# Antibody variants against Schizosaccharomyces pombe sulfiredoxin

Target sequence: MTSIHTGSNNNIVELDMSELIRPIPPVLDMNKVNSMMETMTGKTPPASCGLTSEDLEAGELPPVDVLTFKKSGKPYYFAFGGCHRLRAHDEAGRKKVRCKLVNCSPNTLRLYLGASANKFLDSD

Starting Fv, numbered sequentially along each chain: VH: EVQLVQSGAEVKKPGSSVKVSCKASGGNFLNLSISWVRQAPGQGLEWMGGILVIFDTINYAQKFQGRVTITADESTSTAYMELSSLRSEDTAVYYCARLGSNYLTLDDDDHSWGQGTLVTVSS VL: NFMLTQPHSVSESPGKTVTISCTRSSGSVRGGYFYWYQQRPGSAPTTVIYRNNRRPSGVPDRFSGSIDSSSNSASLTISGLKTEDEADYYCQSSESNSYIPVFGGGTKLTVL

Backbone model:
Amino acid sequence: MTSIHTGSNNNIVELDMSELIRPIPPVLDMNKVNSMMETMTGKTPPASCGLTSEDLEAGELPPVDVLTFKKSGKPYYFAFGGCHRLRAHDEAGRKKVRCKLVNCSPNTLRLYLGASANKFLDSD
Amino acid sequence: EVQLVQSGAEVKKPGSSVKVSCKASGGNFLNLSISWVRQAPGQGLEWMGGILVIFDTINYAQKFQGRVTITADESTSTAYMELSSLRSEDTAVYYCARLGSNYLTLDDDDHSWGQGTLVTVSS
Amino acid sequence: NFMLTQPHSVSESPGKTVTISCTRSSGSVRGGYFYWYQQRPGSAPTTVIYRNNRRPSGVPDRFSGSIDSSSNSASLTISGLKTEDEADYYCQSSESNSYIPVFGGGTKLTVL
């Protein structure tokens, strides 16, 4: 099994949230969403140890992990996690979210998406 | 902007079936969540079922389970709803619609409704 | 697992403001997004509010949506009421982990 987060070509980009496909139903804790919105609207980064706090600018949340896959020349972006961050961005009126992109193979996509991938990968 | 265009009105006898089509244009069909909603004369909106096209995930309202079949055809960008064992109380306008998904995508574009398909069930 | 309750009818004069409520029976109103649909007689519904408080392109800014955690409700507010606003209005929501919708029963708005 290949880890989604080990690629040497890690890319952080901003994507419109409308480009993300979220195959995993969220389980939202609204206290977490509220806390993230306070971070996004505040002047300081979230409390953390010194080195990790210096990696984030004020109002910034960690990027959402996104699998990328091209089908018939068209890129698709799958977000497995980050449901609280995505809800917080939307409620704060943001259109874009920082994403960490990882290219994937069809087999990798099947491993992460299970049966949800079969229709998508098998259609042409 | 996504547009949904439905097939024309139908008159059916009790016990028969009807299949209504819903052709989508102006977007990526795979990213669509398409629901079927009916409205009997003078009544409110009643959800029948829906499909998440990209994953072929289909859910039916319990009332219609066993009588409704929802499908989608990516090659024609068309969703279908078939209702079997028709009765007079199935007389209604049938809509396909993009009803907001709470998790699949956060689409800022319109939440389209088809124009409706009148299905009349009479002897 | 929850119901959405709307008043059966509301009426108000042209130029005035009307608010149509949509009360969620269980679970937090923040648990899912709220949508509002306008249906004029003989026509298909059209969306006037999506994701709680956003307007689709072409919907006048006199239409607004809100949610209120204390009453556990969503509201559609129409200011500067026009005779063309006379229609049925439906709210819709769902659980946050679902695309399966729950509709309110609809509210008939009369503009007198």

All structures and binding effects described here were computed rather than measured.

## VH N28D and VL R30G

VH N28 hydrogen-bonded to target Y76, while VL R30 touched target M30, N34, R87 and E91. With aspartate and glycine in their places, predicted binding was unchanged. VH D28 formed a salt bridge with target K74, and VL G30 kept only the backbone bond to R87. Either the arginine side chain was dispensable or new contacts offset its loss.

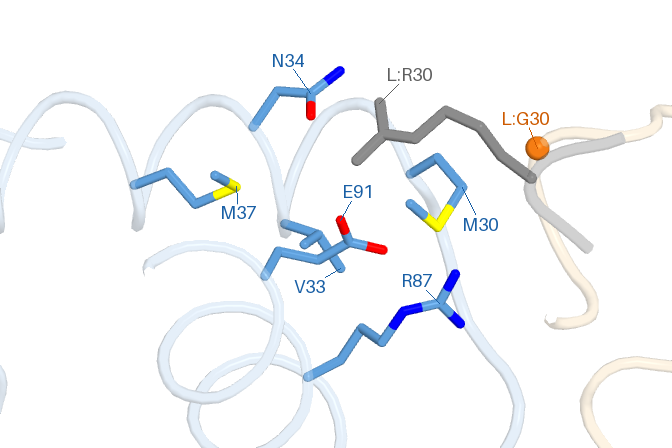
VL R30G, with the old residue gray, the new orange, and target M30, N34, R87 and E91 blue. In every panel, a dashed line is a polar contact in that particular model; the text goes by what most predictions agree on, which may be fewer bonds.

## VH T105F and VH D109S

In CDR-H3, VH T105 rested against target I21, and VH D109 had no lasting partner. The modelled interface deteriorated slightly. The phenylalanine reached target I21, R22 and P23, but neighboring backbone bonds to R22 rearranged, suggesting that the ring disturbed the loop.

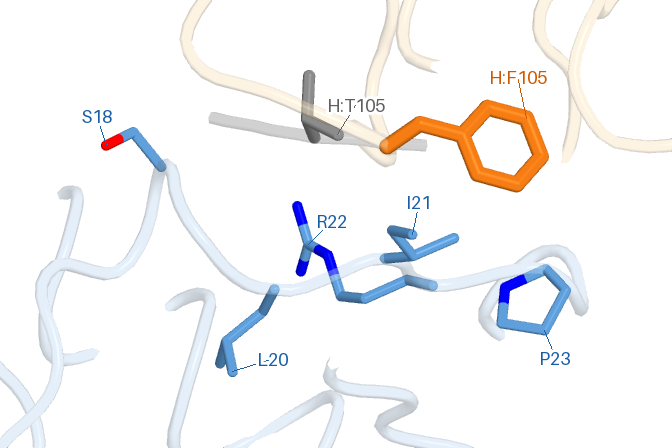
VH T105F beside target I21, R22 and P23.

## VH L104V and VH D107P

VH L104 packed against target I21 and paired backbones with R22; VH D107 grazed target S18. This mutant was predicted to destabilize the complex. Proline settled against S18, while valine kept the backbone bond but lost I21. The shorter side chain may have left that hydrophobic surface less covered.

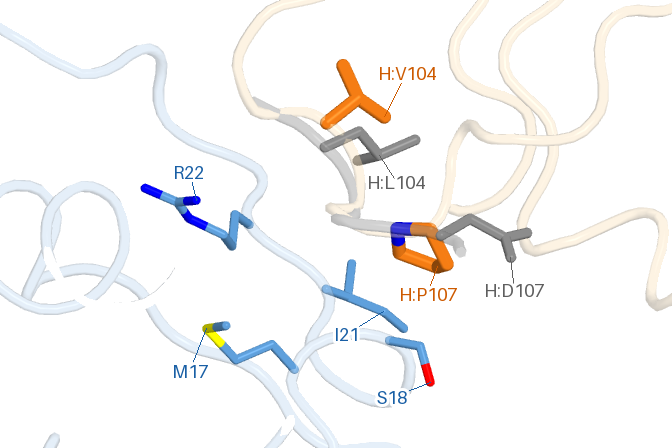
VH L104V and D107P near target S18, I21 and R22.

## VH T105Y, VL R54K and VL N97D

VH T105 touched target I21, VL R54 bonded to target D90 near K95, and VL N97 brushed target P25 and P26. Predicted affinity stayed level. Tyrosine lay against target L20 and I21, lysine held D90 without approaching the like-charged K95, and aspartate remained peripheral. Small gains and costs may have cancelled.

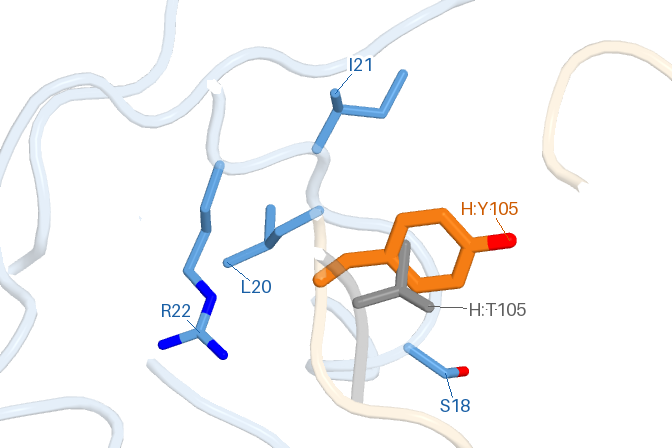
VH T105Y beside target L20 and I21.

## VH L104V and VL R30S

VH L104 covered target I21, and VL R30 spanned target M30, N34, R87 and E91. Shortening both reduced predicted binding. Valine again lost I21, and serine gave up N34 and E91. Because glycine had been tolerated at VL 30, the valine was the likelier cause, though it was never tested alone.

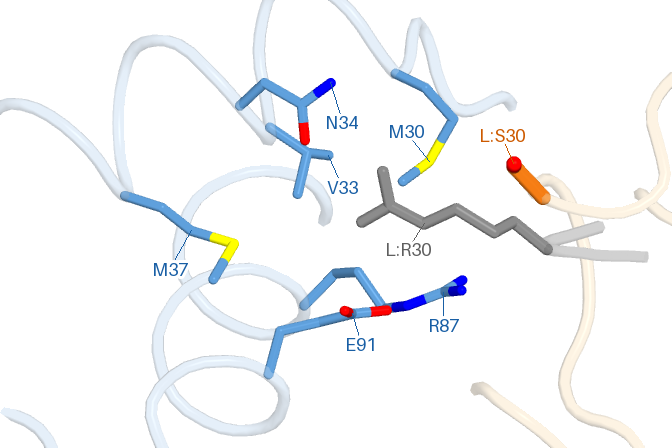
VL R30S among target M30, N34, R87 and E91.

## VH N28E and VL R30Y

These swaps replaced VH N28, partner of target Y76, and VL R30, partner of target N34 and E91. Predicted affinity was lower. Glutamate paired with target K74, as aspartate had, but tyrosine only skimmed target R87. A rigid ring may have fitted poorly between these helices, although the glutamate could also have contributed.

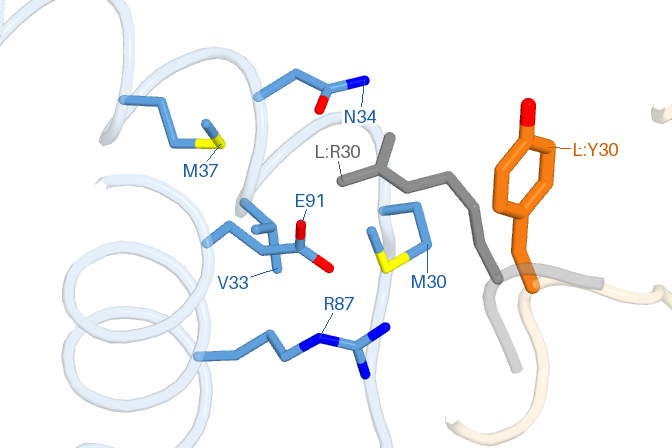
VL R30Y near target M30, N34, R87 and E91.

## VL R54K and VL N97D

VL R54 held target D90 but sat near the positive K95; VL N97 lay at the edge of target P25 and P26. Predicted binding improved slightly, and this mutant replaced the starting design as the current lead. Lysine preserved the salt bridge and hydrogen bond to D90, plausibly with less repulsion from K95. Aspartate made no new contact.

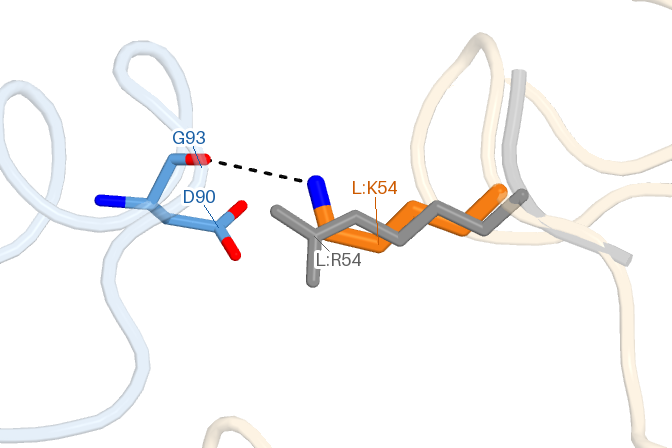
VL R54K beside target D90 and G93.

## VH S33D and VH T57I

VH S33 had no stable target contact, and VH T57 scarcely reached target S116. The modelled interface was no better or worse, so the current lead stayed. Neither replacement engaged the target further, which probably explains the indifference.

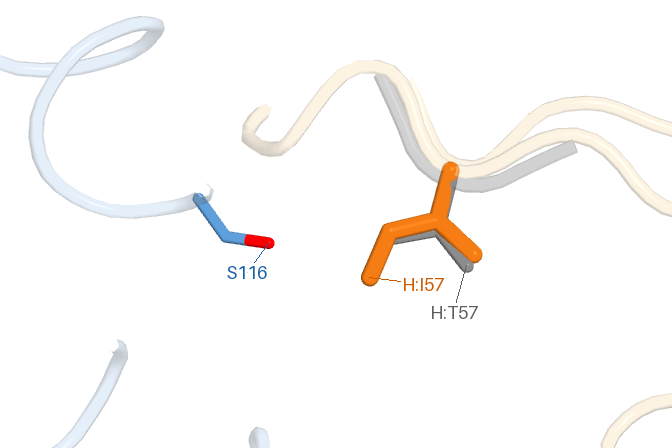
VH T57I next to target S116.

## VH T105Y, VH D107P and VL Y99N

VH T105 contacted target I21, VH D107 grazed target S18, and VL Y99 lacked a steady partner. Together the swaps were predicted to boost binding, and all three entered the current lead. Tyrosine now lay against target M17, L86 and D90, proline packed against S18, and asparagine brushed P25. Proline restricts the backbone and may have steered the ring to this new site, but no single swap could be credited.

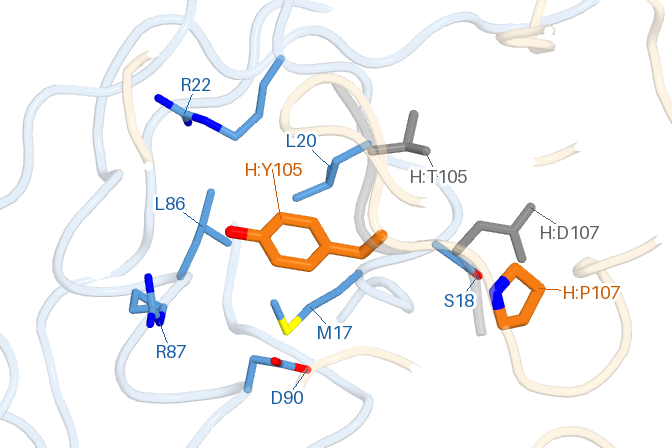
VH T105Y and D107P with target M17, S18, L86 and D90.

## VL S98T and VL P101L

In CDR-L3, VL S98 lightly touched target P25, while VL P101 made no persistent contact. Predicted affinity was slightly higher, making this mutant the current lead. Threonine and leucine engaged the target no more than their predecessors, so the contacts did not explain the gain.

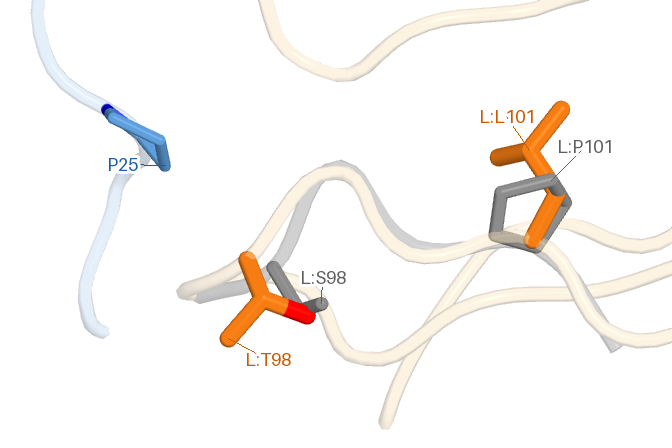
VL S98T and P101L, shown with target P25.

## VH D56R and VL R30H

VH D56 formed a salt bridge with target K119, as VL R30 did with target E91. Predicted binding was unchanged, and neither swap was kept. Both bridges vanished, along with the bond to target N34, yet arginine still leaned on K119 and histidine retained M30 and R87. The charge pairs perhaps contributed little, as is common when water competes for them.

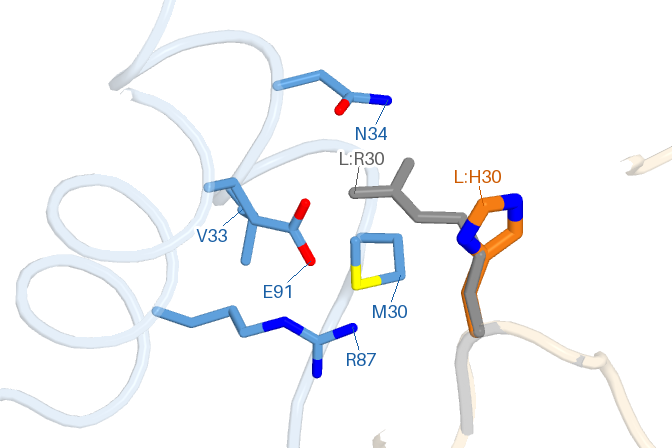
VL R30H among target M30, N34, R87 and E91.

## VH L104V and VH Y105F

VH L104 touched target I21, and VH Y105 touched target M17, R22, L86 and D90. The mutant matched the current lead in predicted affinity and was set aside. Phenylalanine kept the same partners, suggesting that the hydroxyl was unnecessary. Valine again withdrew from I21, a loss that this version of the loop apparently tolerated.

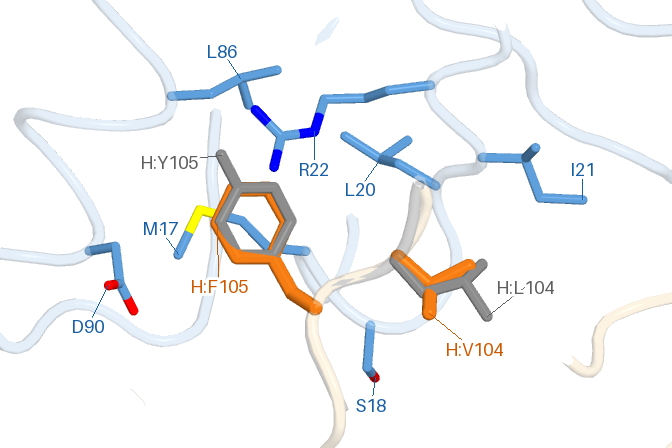
VH Y105F and L104V near target M17, I21, R22, L86 and D90.

## VH N28W and VL Y33R

VH N28 hydrogen-bonded to target Y76; VL Y33 packed against target R87 and D90 and hydrogen-bonded to the latter. The swaps were predicted to diminish binding sharply. No reliable structure emerged, leaving the new contacts unknown. Arginine might have been repelled by R87, or tryptophan might have been too bulky beside Y76.

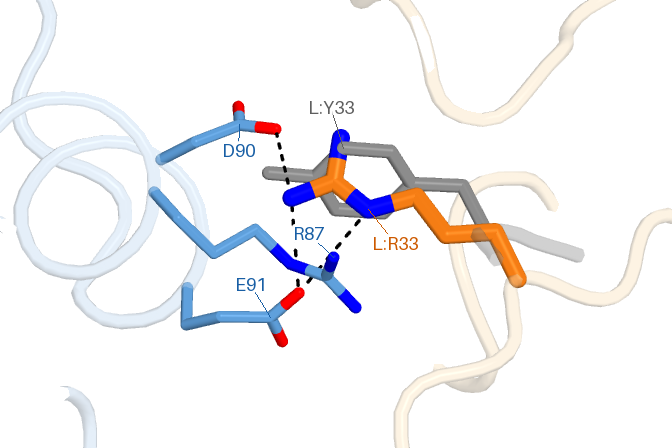
VL Y33R with target R87, D90 and E91.

## VH Y105T and VL D97N

VH Y105 lay across target M17, R22, L86 and D90, and VL D97 now shared a backbone bond with target P26. Restoring the starting residues left predicted binding about the same, and the current lead stood. Threonine kept only M17, and asparagine lost the P26 bond. The earlier gain therefore seemed not to rest on the tyrosine alone.

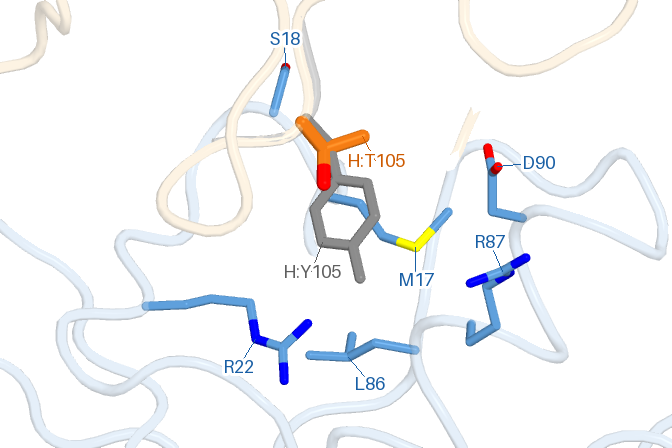
VH Y105T beside target M17, R22, L86 and D90.

## The final design and what the predictions favored

The best design combined VH T105Y and D107P with VL R54K, N97D, S98T, Y99N and P101L. Its predicted binding was greatly improved over the start.

Final sequence: VH: EVQLVQSGAEVKKPGSSVKVSCKASGGNFLNLSISWVRQAPGQGLEWMGGILVIFDTINYAQKFQGRVTITADESTSTAYMELSSLRSEDTAVYYCARLGSNYLYLPDDDHSWGQGTLVTVSS VL: NFMLTQPHSVSESPGKTVTISCTRSSGSVRGGYFYWYQQRPGSAPTTVIYRNNKRPSGVPDRFSGSIDSSSNSASLTISGLKTEDEADYYCQSSESDTNILVFGGGTKLTVL

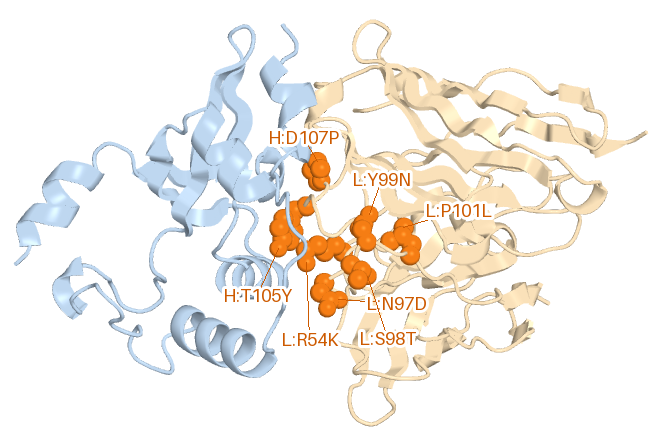
The final complex, with the target pale blue, the binder pale orange and side chains differing from the start as orange spheres.

The predictions favored hydrophobic side chains at VH L30, I54, F55 and L104, together covering target I21, P23, Y76, F78 and F120. In CDR-H3, VH Y103 paired backbones with target R22 and VH P107 rested on target S18. With that proline present, VH 105 accepted tyrosine, phenylalanine or threonine. Target D90 was surrounded by VL Y33, R51 and K54, pointing to a preference for hydrogen-bond donors and positive charge kept clear of target K95.

The salt bridges at VH 56 and VL 30 appeared replaceable. The models disfavored VH L104V and T105F in the original loop, VH N28E with VL R30Y, and above all VH N28W with VL Y33R, although each of these warnings came from paired swaps.